Antibody design against a Micromonospora BON domain-containing protein

The target, a BON domain-containing protein from Micromonospora: MVLPWPFPDDDARPSEPSPTPPGNDDRRIAAEVTQRLNGNRLTRRQRIVVEVQNRVVILGGTVESPDVRLTAGELAWGVHGVADVCNTLRLTNRQRPRR

The starting antibody Fv, numbered sequentially along each chain: VH: QVQLVQSGAEVKKPGSSVKVSCKASGGTISLYGVSWVRQAPGQGLEWMGWIKAGNGETNYAQKFQGRVIITADESSNTAYMELNSLKSEDTAVYYCAKKGPLLTSSGIQTYGLNMAIWGQGTMVTVSS VL: DIVLTQTPLSLPVSLGDQASISCRSSQSLLHSSGNNYLHWYLQKPGQSPKLLIYKASNRASGVPDRFSGSGSGTDFTLKISRVEAEDLGVYFCSQTLLTPPITFGAGTKLELK

This is the structural model for those sequences.
Amino acid sequence: MVLPWPFPDDDARPSEPSPTPPGNDDRRIAAEVTQRLNGNRLTRRQRIVVEVQNRVVILGGTVESPDVRLTAGELAWGVHGVADVCNTLRLTNRQRPRR
Amino acid sequence: QVQLVQSGAEVKKPGSSVKVSCKASGGTISLYGVSWVRQAPGQGLEWMGWIKAGNGETNYAQKFQGRVIITADESSNTAYMELNSLKSEDTAVYYCAKKGPLLTSSGIQTYGLNMAIWGQGTMVTVSS
Amino acid sequence: DIVLTQTPLSLPVSLGDQASISCRSSQSLLHSSGNNYLHWYLQKPGQSPKLLIYKASNRASGVPDRFSGSGSGTDFTLKISRVEAEDLGVYFCSQTLLTPPITFGAGTKLELK
Repeated sequence: MVLPWPFPDDDARPSEPSPTPPGNDDRRIAAEVTQRLNGNRLTRRQRIVVEVQNRVVILGGTVESPDVRLTAGELAWGVHGVADVCNTLRLTNRQRPRR
Repeated sequence: QVQLVQSGAEVKKPGSSVKVSCKASGGTISLYGVSWVRQAPGQGLEWMGWIKAGNGETNYAQKFQGRVIITADESSNTAYMELNSLKSEDTAVYYCAKKGPLLTSSGIQTYGLNMAIWGQGTMVTVSS
Repeated sequence: DIVLTQTPLSLPVSLGDQASISCRSSQSLLHSSGNNYLHWYLQKPGQSPKLLIYKASNRASGVPDRFSGSGSGTDFTLKISRVEAEDLGVYFCSQTLLTPPITFGAGTKLELK
């Protein structure tokens, strides 16, 4: 039996009674945050993980300095549609590259 | 510390408009959001809307959509709230409040949707 | 809109008492990040609100450790371990998970017996 009509409240399609959040805006936000982090001199060489859920950007990983952490948070906050930035970046022990 | 200083009290007639200013000192307004919240005499708090000064993004409570305009001027480090078509029920104290990073001693930063720093409030009285 | 219900609306105390204020949300405020987007403010007479607790349990800078926040999901509590005169005023909870609009509870007035 095929169900030919939509389910209530979610404008759900007949074959999908439970909504899966589409995350289209969250995907755009994640892409733009990642692009900004990759384009900034302070943040582009850091291992920063970007997750976006319901317009909240979650920054994870470790960075070399407080300035990098602050810059990463500001870049994420500046993306249109961002409702919050949860900046969980931790500082590492400072390790200088071998010269 | 960042401080928010608002413009002075105003008395307005029904049908007119008011524009309240909120000037930041000790920090920039452009990187963080500014909310506007009002409180009628003896009543609770009512959020009106917010702006991200840095990118110009605004959000308004549906109740005020079409009557409120929230703006910011980065050069003067000032946010503004303009409320049009005033009615007597608009009599309230109007607050600006700055969203922004909450710095802990552990170094964790969050930009939060909380309102960490508040202006002193601006009384707007609407009477005929 | 998320409705926040505070209890009690008035809480008479003696100085030195423990005080407990409840905030119940019509919907869960727990984000998948593990954060609860529930905040507490104190408004002293004639003053602007002041942030006390953000994201359920984090004290704002300069807030004494006699203030603590707890709870998750729909039920939240603010506790004051020993009330001092400077703690008197109206306490508001606020949610920022589902916006617009940001919503507030009706307030709890902490006052002397």

All structures and outcomes here are computational predictions, so each design is judged by its computed interface rather than by a measured affinity.

The first design swaps heavy-chain G33T, G107L and L113A, and it scores below the starting sequence. The original residues only graze target W77, R69 and D84, respectively. Replacing glycine adds bulk and restricts the backbone, which might disturb the loops, but the variant cannot be placed reliably, so the cause stays open. The start remains the parent sequence, the best so far on which each design builds.

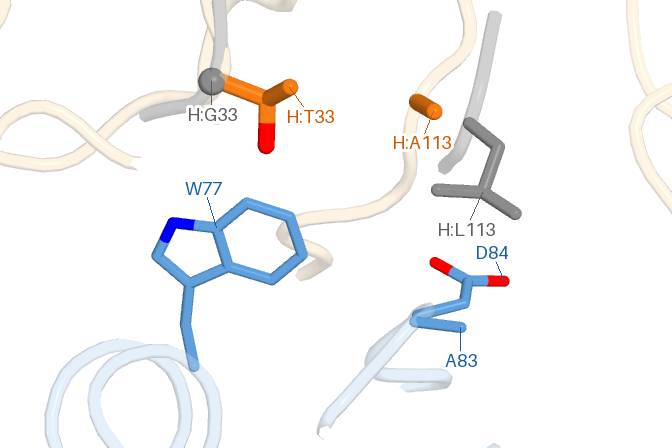
Heavy-chain L113A and G33T, overlaid on the earlier pose near target W77, A83 and D84, with old side chains gray, new ones orange and target residues blue. In every panel, a dashed line is a polar contact in that particular model; some don't hold up in repeat predictions, and the text doesn't count them.

Heavy-chain E57D with G112K is disfavored by the calculation. In the parent sequence, E57 lies against target H80 and hydrogen-bonds to the backbone of target G81, while the G112 backbone bonds to target D84. Aspartate may be too short and lysine too bulky, but no dependable pose emerges to check either idea.

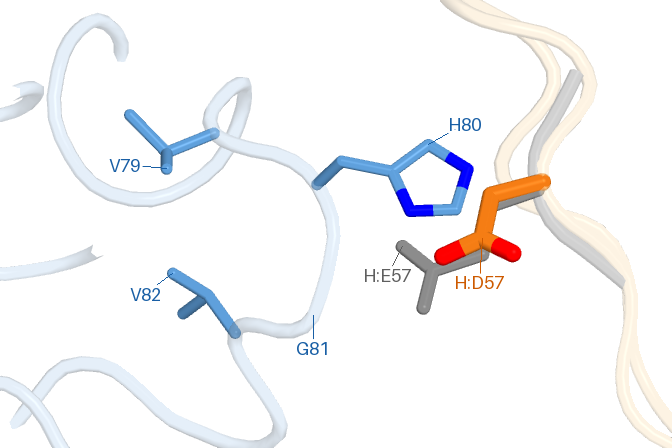
Heavy-chain E57D, overlaid on the earlier pose beside target H80 and G81.

Heavy-chain T110Y with light-chain S33N scores about level with the parent sequence, which stays. Threonine only brushes target D84 and V85, whereas the larger tyrosine rests against target C86. Asparagine keeps serine's contact with target I58. An added contact need not improve a design.

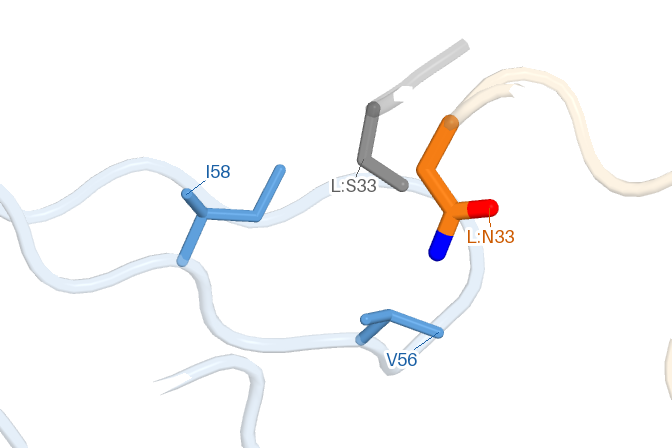
Light-chain S33N beside target V56 and I58.

Heavy-chain N55D, L113R and M115L together score far below the parent sequence. N55 hydrogen-bonds to the backbone of target G78, and aspartate lacks its amide donor. L113 skims target D84, and M115 has no lasting target contact. Arginine near an aspartate looks attractive, but the variant's placement is too uncertain to show any pairing or single out a cause.

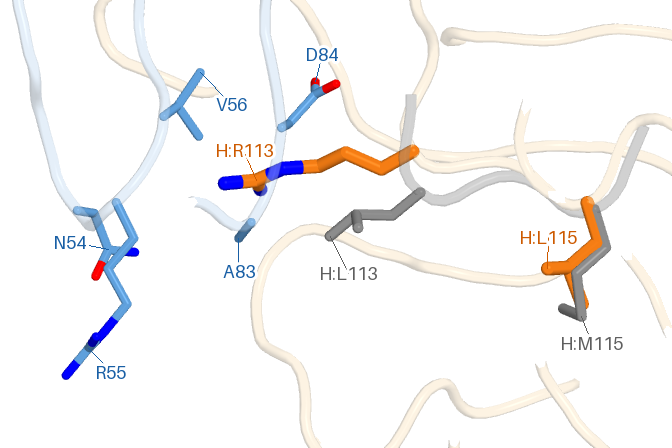
Heavy-chain L113R and M115L, overlaid on the earlier pose near target R55, A83 and D84.

Heavy-chain I108T and Y111F with light-chain P100Y are favored by the calculation, and all three enter the parent sequence. Heavy-chain position 108 moves from target R90 to C86, N87 and T88. F111 retains tyrosine's contacts with target G73 and V85, including the backbone pairing with V85, and adds packing against E74 and W77 and a backbone bond to D84. A ring without a hydroxyl may settle more easily between this helix and strand. Light-chain Y100 just reaches target R55, where proline had no stable contact, and heavy-chain Q109 gains a bond to target N87. No swap can be credited alone.

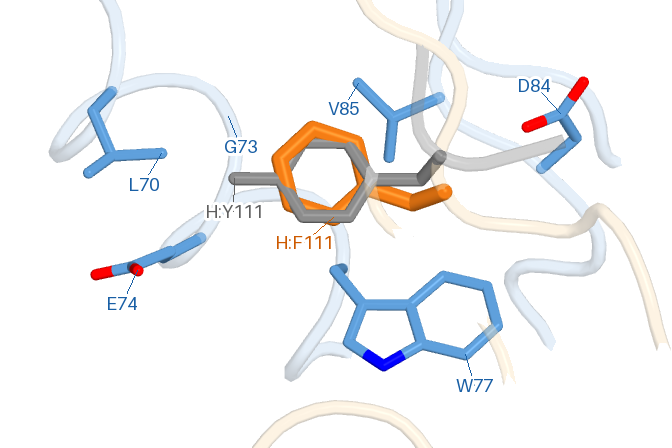
Heavy-chain Y111F among target G73, E74, W77, D84 and V85.

The calculation disfavors heavy-chain E57Q with light-chain S33L. Glutamine preserves the contacts with target H80 and G81, and leucine turns serine's glancing contact into packing against target Q53, V56 and I58. However, heavy-chain K52 loses its bond to the backbone of target V79. Perhaps glutamate's charge helps position that lysine, though the two swaps are not separated.

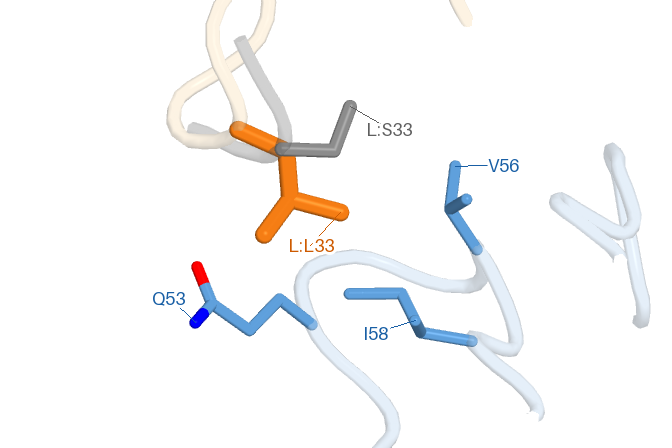
Light-chain S33L against target Q53, V56 and I58.

Heavy-chain G112V with light-chain H31F falls far below the parent sequence. Valine loses glycine's backbone bond to target D84. Phenylalanine still lies against target N54 and V56, but cannot make histidine's hydrogen bond to the Q53 backbone. The pose moves, heavy-chain Q109 loses both bonds to target N87, and F111 leaves target G73. A branched side chain at 112 plausibly disturbs the loop's fit along the strand.

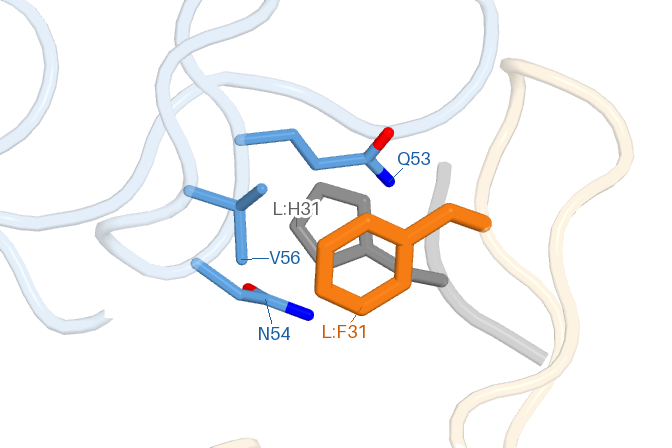
Light-chain H31F near target Q53, N54 and V56, with the old binder overlaid on the new pose.

Heavy-chain E57L with light-chain K55R is strongly disfavored. Leucine still meets target H80 but has no polar group to bond with the G81 backbone. Arginine keeps lysine's charge, yet the salt bridge to target D84 disappears, suggesting that geometry matters too. The binder shifts, and a new contact between light-chain L97 and target V56 does not compensate.

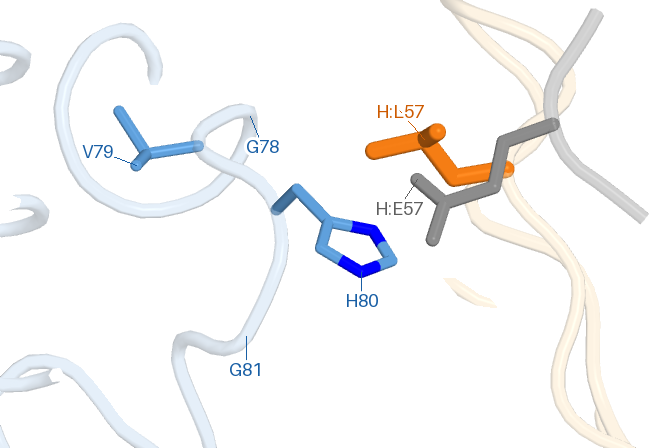
Heavy-chain E57L beside target H80 and G81.

Heavy-chain Y32M with T108I scores above the parent sequence and replaces it. Tyrosine lightly touches target E74 and W77, and methionine grazes only W77. The restored isoleucine contacts target T88 alone, where threonine also met C86 and N87. These sparser contacts do not explain the gain.

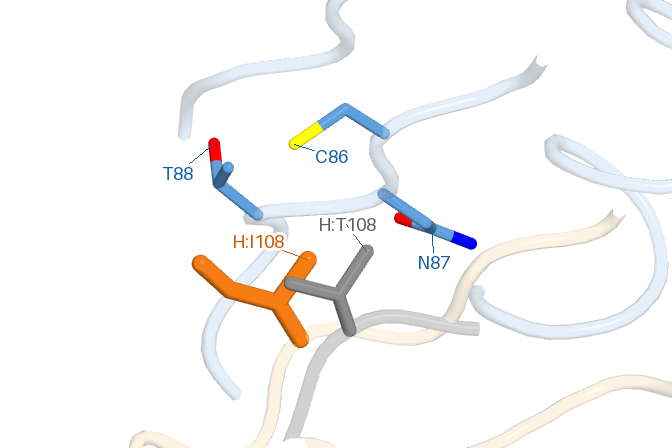
Heavy-chain T108I beside target C86, N87 and T88.

Heavy-chain M32Y with K99H is favored, and both swaps are carried forward. The returning tyrosine lies against target E74, hydrogen-bonds to it, and bonds to target W77 through its own backbone. Histidine gives up lysine's packing against W77 and its bond to the target A83 backbone, while heavy-chain L31 loses its packing against E74. Since Y32 only grazed this helix before it was swapped out, its closer fit probably depends on its surroundings, perhaps including the shorter side chain at 99.

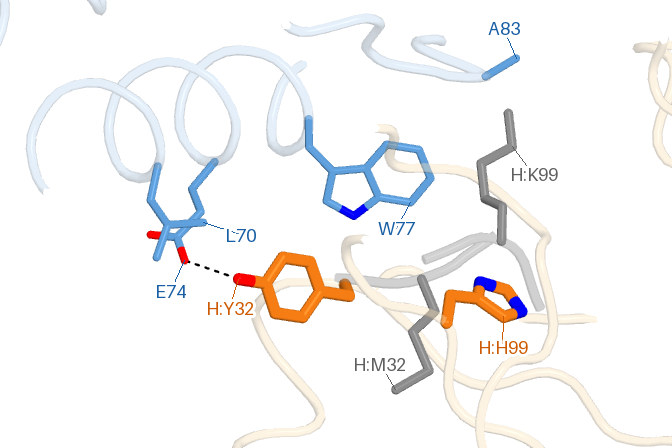
Heavy-chain M32Y and K99H near target E74, W77 and A83.

Heavy-chain Q109Y with A116P scores below the parent sequence. Glutamine holds target N87 through backbone pairing, a side-chain hydrogen bond and packing, all of which tyrosine exchanges for contact with target L70. Position 116 has no lasting target contact either way, though proline could alter the loop. Heavy-chain Y32 and I108 also lose packing against target E74 and T88, and F111 loses its bond to target D84, suggesting a wider loosening.

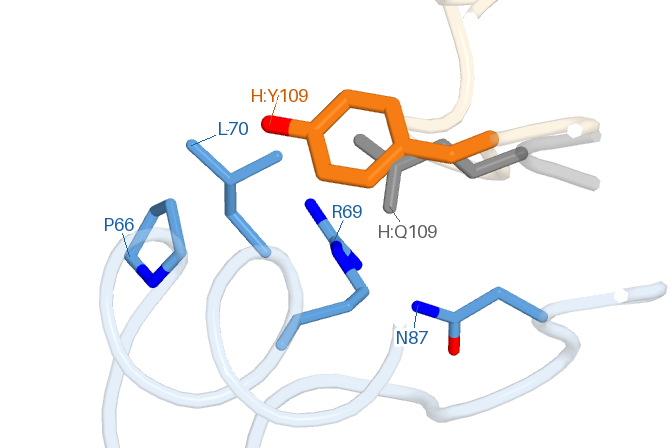
Heavy-chain Q109Y near target R69, L70 and N87.

The calculation strongly disfavors heavy-chain Q109T with light-chain S33G. Threonine keeps the backbone pairing with target N87 but loses the side-chain bond and packing, probably for lack of reach. Glycine trades serine's contact with target V56 for a backbone bond to Q53, and light-chain S32 loses its bond to target N54. Either site could account for the drop.

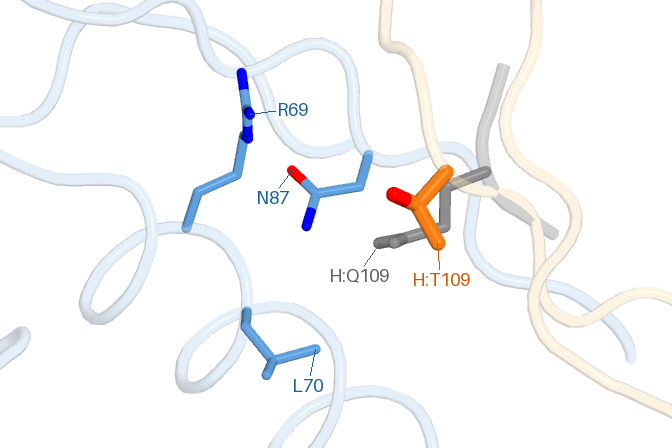
Heavy-chain Q109T near target R69, L70 and N87.

Heavy-chain T110S with light-chain S33N is disfavored. Serine preserves the hydrogen bond that threonine now makes to target D84. Asparagine loses the packing against target V56 and only skims the nearby surface, while light-chain H31 and S32 both lose bonds to target N54. S33N also appeared in a design that scored level, so any cost may depend on context.

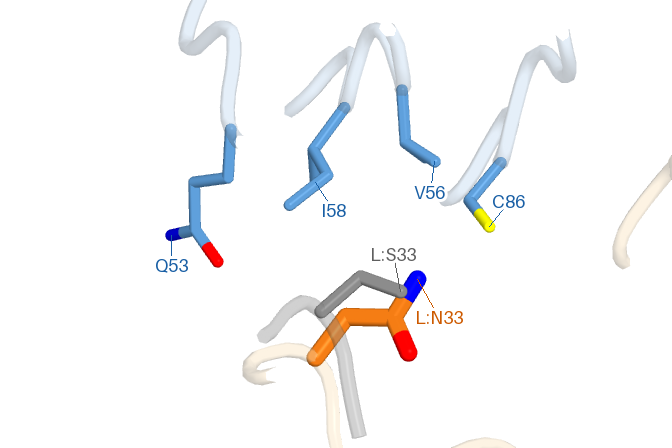
Light-chain S33N near target Q53, V56, I58 and C86, with the old binder overlaid on the new pose.

Heavy-chain F111L with light-chain Y37R scores far below the parent sequence. Leucine keeps contact with target G73, W77 and V85 and the bond to D84, but loses E74 and the backbone pairing with V85. Heavy-chain Y32 also lets go of target E74. Arginine replaces tyrosine's hydrogen bond and packing at target D84 with a salt bridge, so even a new charge pair does not ensure a better design.

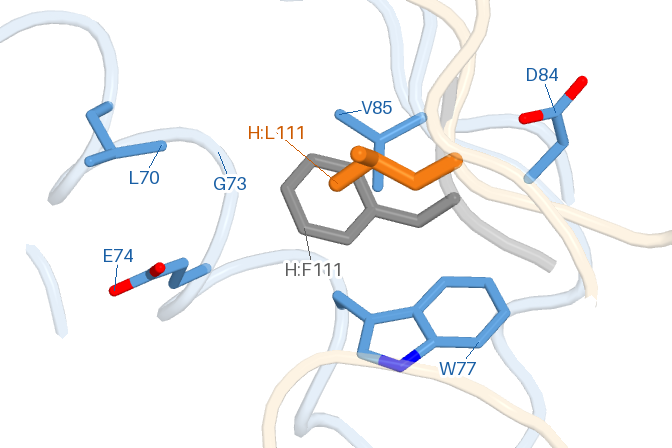
Heavy-chain F111L among target G73, E74, W77, D84 and V85.

Heavy-chain L31H with F111I also ends up below the parent sequence. Histidine keeps leucine's backbone bond to target W77 and adds packing and a hydrogen bond at E74, which heavy-chain Y32 loses. Isoleucine retains only the W77 contact and the backbone pairing with target V85, and light-chain S33 leaves target V56. Both aliphatic replacements at 111 lose E74, suggesting that a broad ring spans this site better.

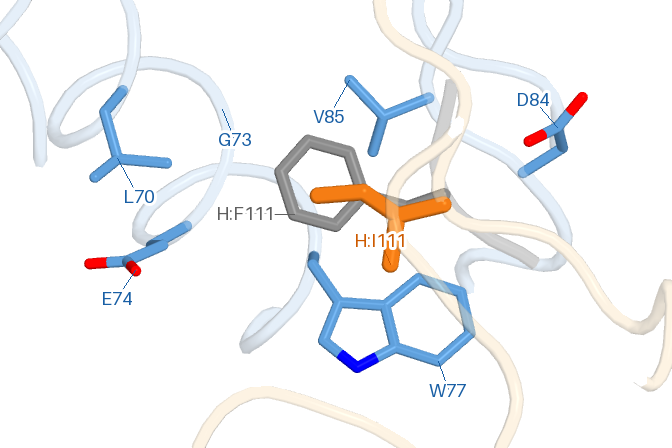
Heavy-chain F111I among target G73, E74, W77, D84 and V85.

Heavy-chain Y32S with T110I is disfavored by the calculation. Serine appears too short to reach target E74, and it also loses the backbone bond to W77. Isoleucine has no hydroxyl to maintain threonine's bond to target D84, and heavy-chain Q109 loses its packing against target N87.

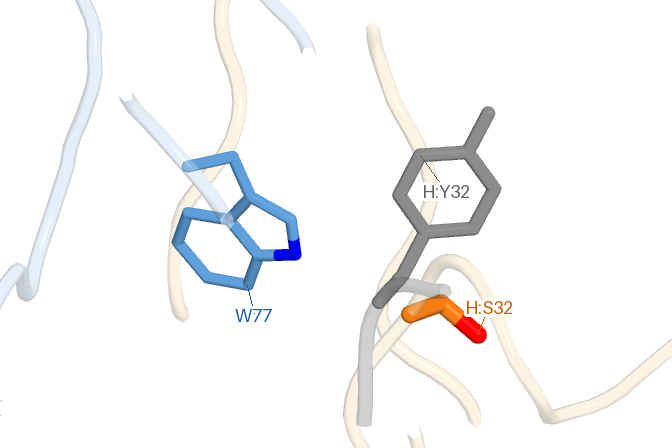
Heavy-chain Y32S near target W77, with the old binder overlaid on the new pose.

The best design is the one produced by heavy-chain M32Y and K99H. It scores far above the start, with a confidently predicted interface, and its net swaps are heavy-chain K99H and Y111F and light-chain P100Y.

Its sequence: VH: QVQLVQSGAEVKKPGSSVKVSCKASGGTISLYGVSWVRQAPGQGLEWMGWIKAGNGETNYAQKFQGRVIITADESSNTAYMELNSLKSEDTAVYYCAKHGPLLTSSGIQTFGLNMAIWGQGTMVTVSS VL: DIVLTQTPLSLPVSLGDQASISCRSSQSLLHSSGNNYLHWYLQKPGQSPKLLIYKASNRASGVPDRFSGSGSGTDFTLKISRVEAEDLGVYFCSQTLLTYPITFGAGTKLELK

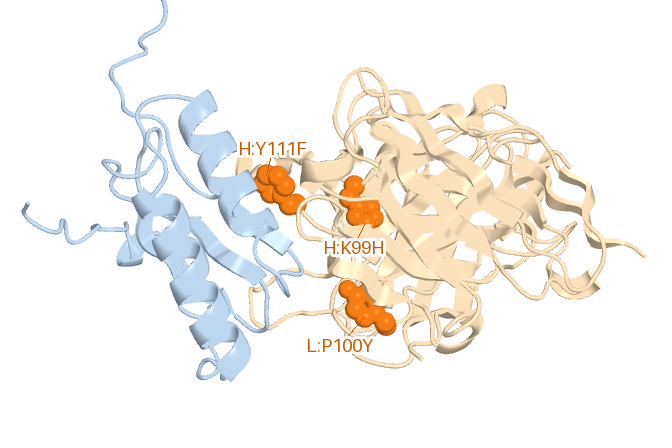
The whole final complex, with the target pale blue, the binder pale orange and side chains that differ from the start as orange spheres.

The predictions favor a binder that holds both the target's E74–W77 helix and its D84–N87 strand. Heavy-chain 111 joins the two and appears to need an aromatic ring, phenylalanine in the best design. Heavy-chain Y32 offers E74 a long hydrogen-bonding side chain, while heavy-chain W50 and K52 cover W77. The loop following that helix is met by polar heavy-chain K52, N55 and E57.

Along the strand, the predictions favor glutamine at heavy-chain 109 for target N87, glycine at heavy-chain 112, and a hydroxyl at heavy-chain 110, which joins light-chain Y37 and K55 around target D84. Light-chain H31, S32 and S33 suit the target's Q53–V56 turn with compact polar groups. Avoid bulk at heavy-chain 112, aliphatic residues at heavy-chain 111, and greasy replacements for hydrogen-bonding side chains. Because these swaps come in combinations, each preference remains an inference.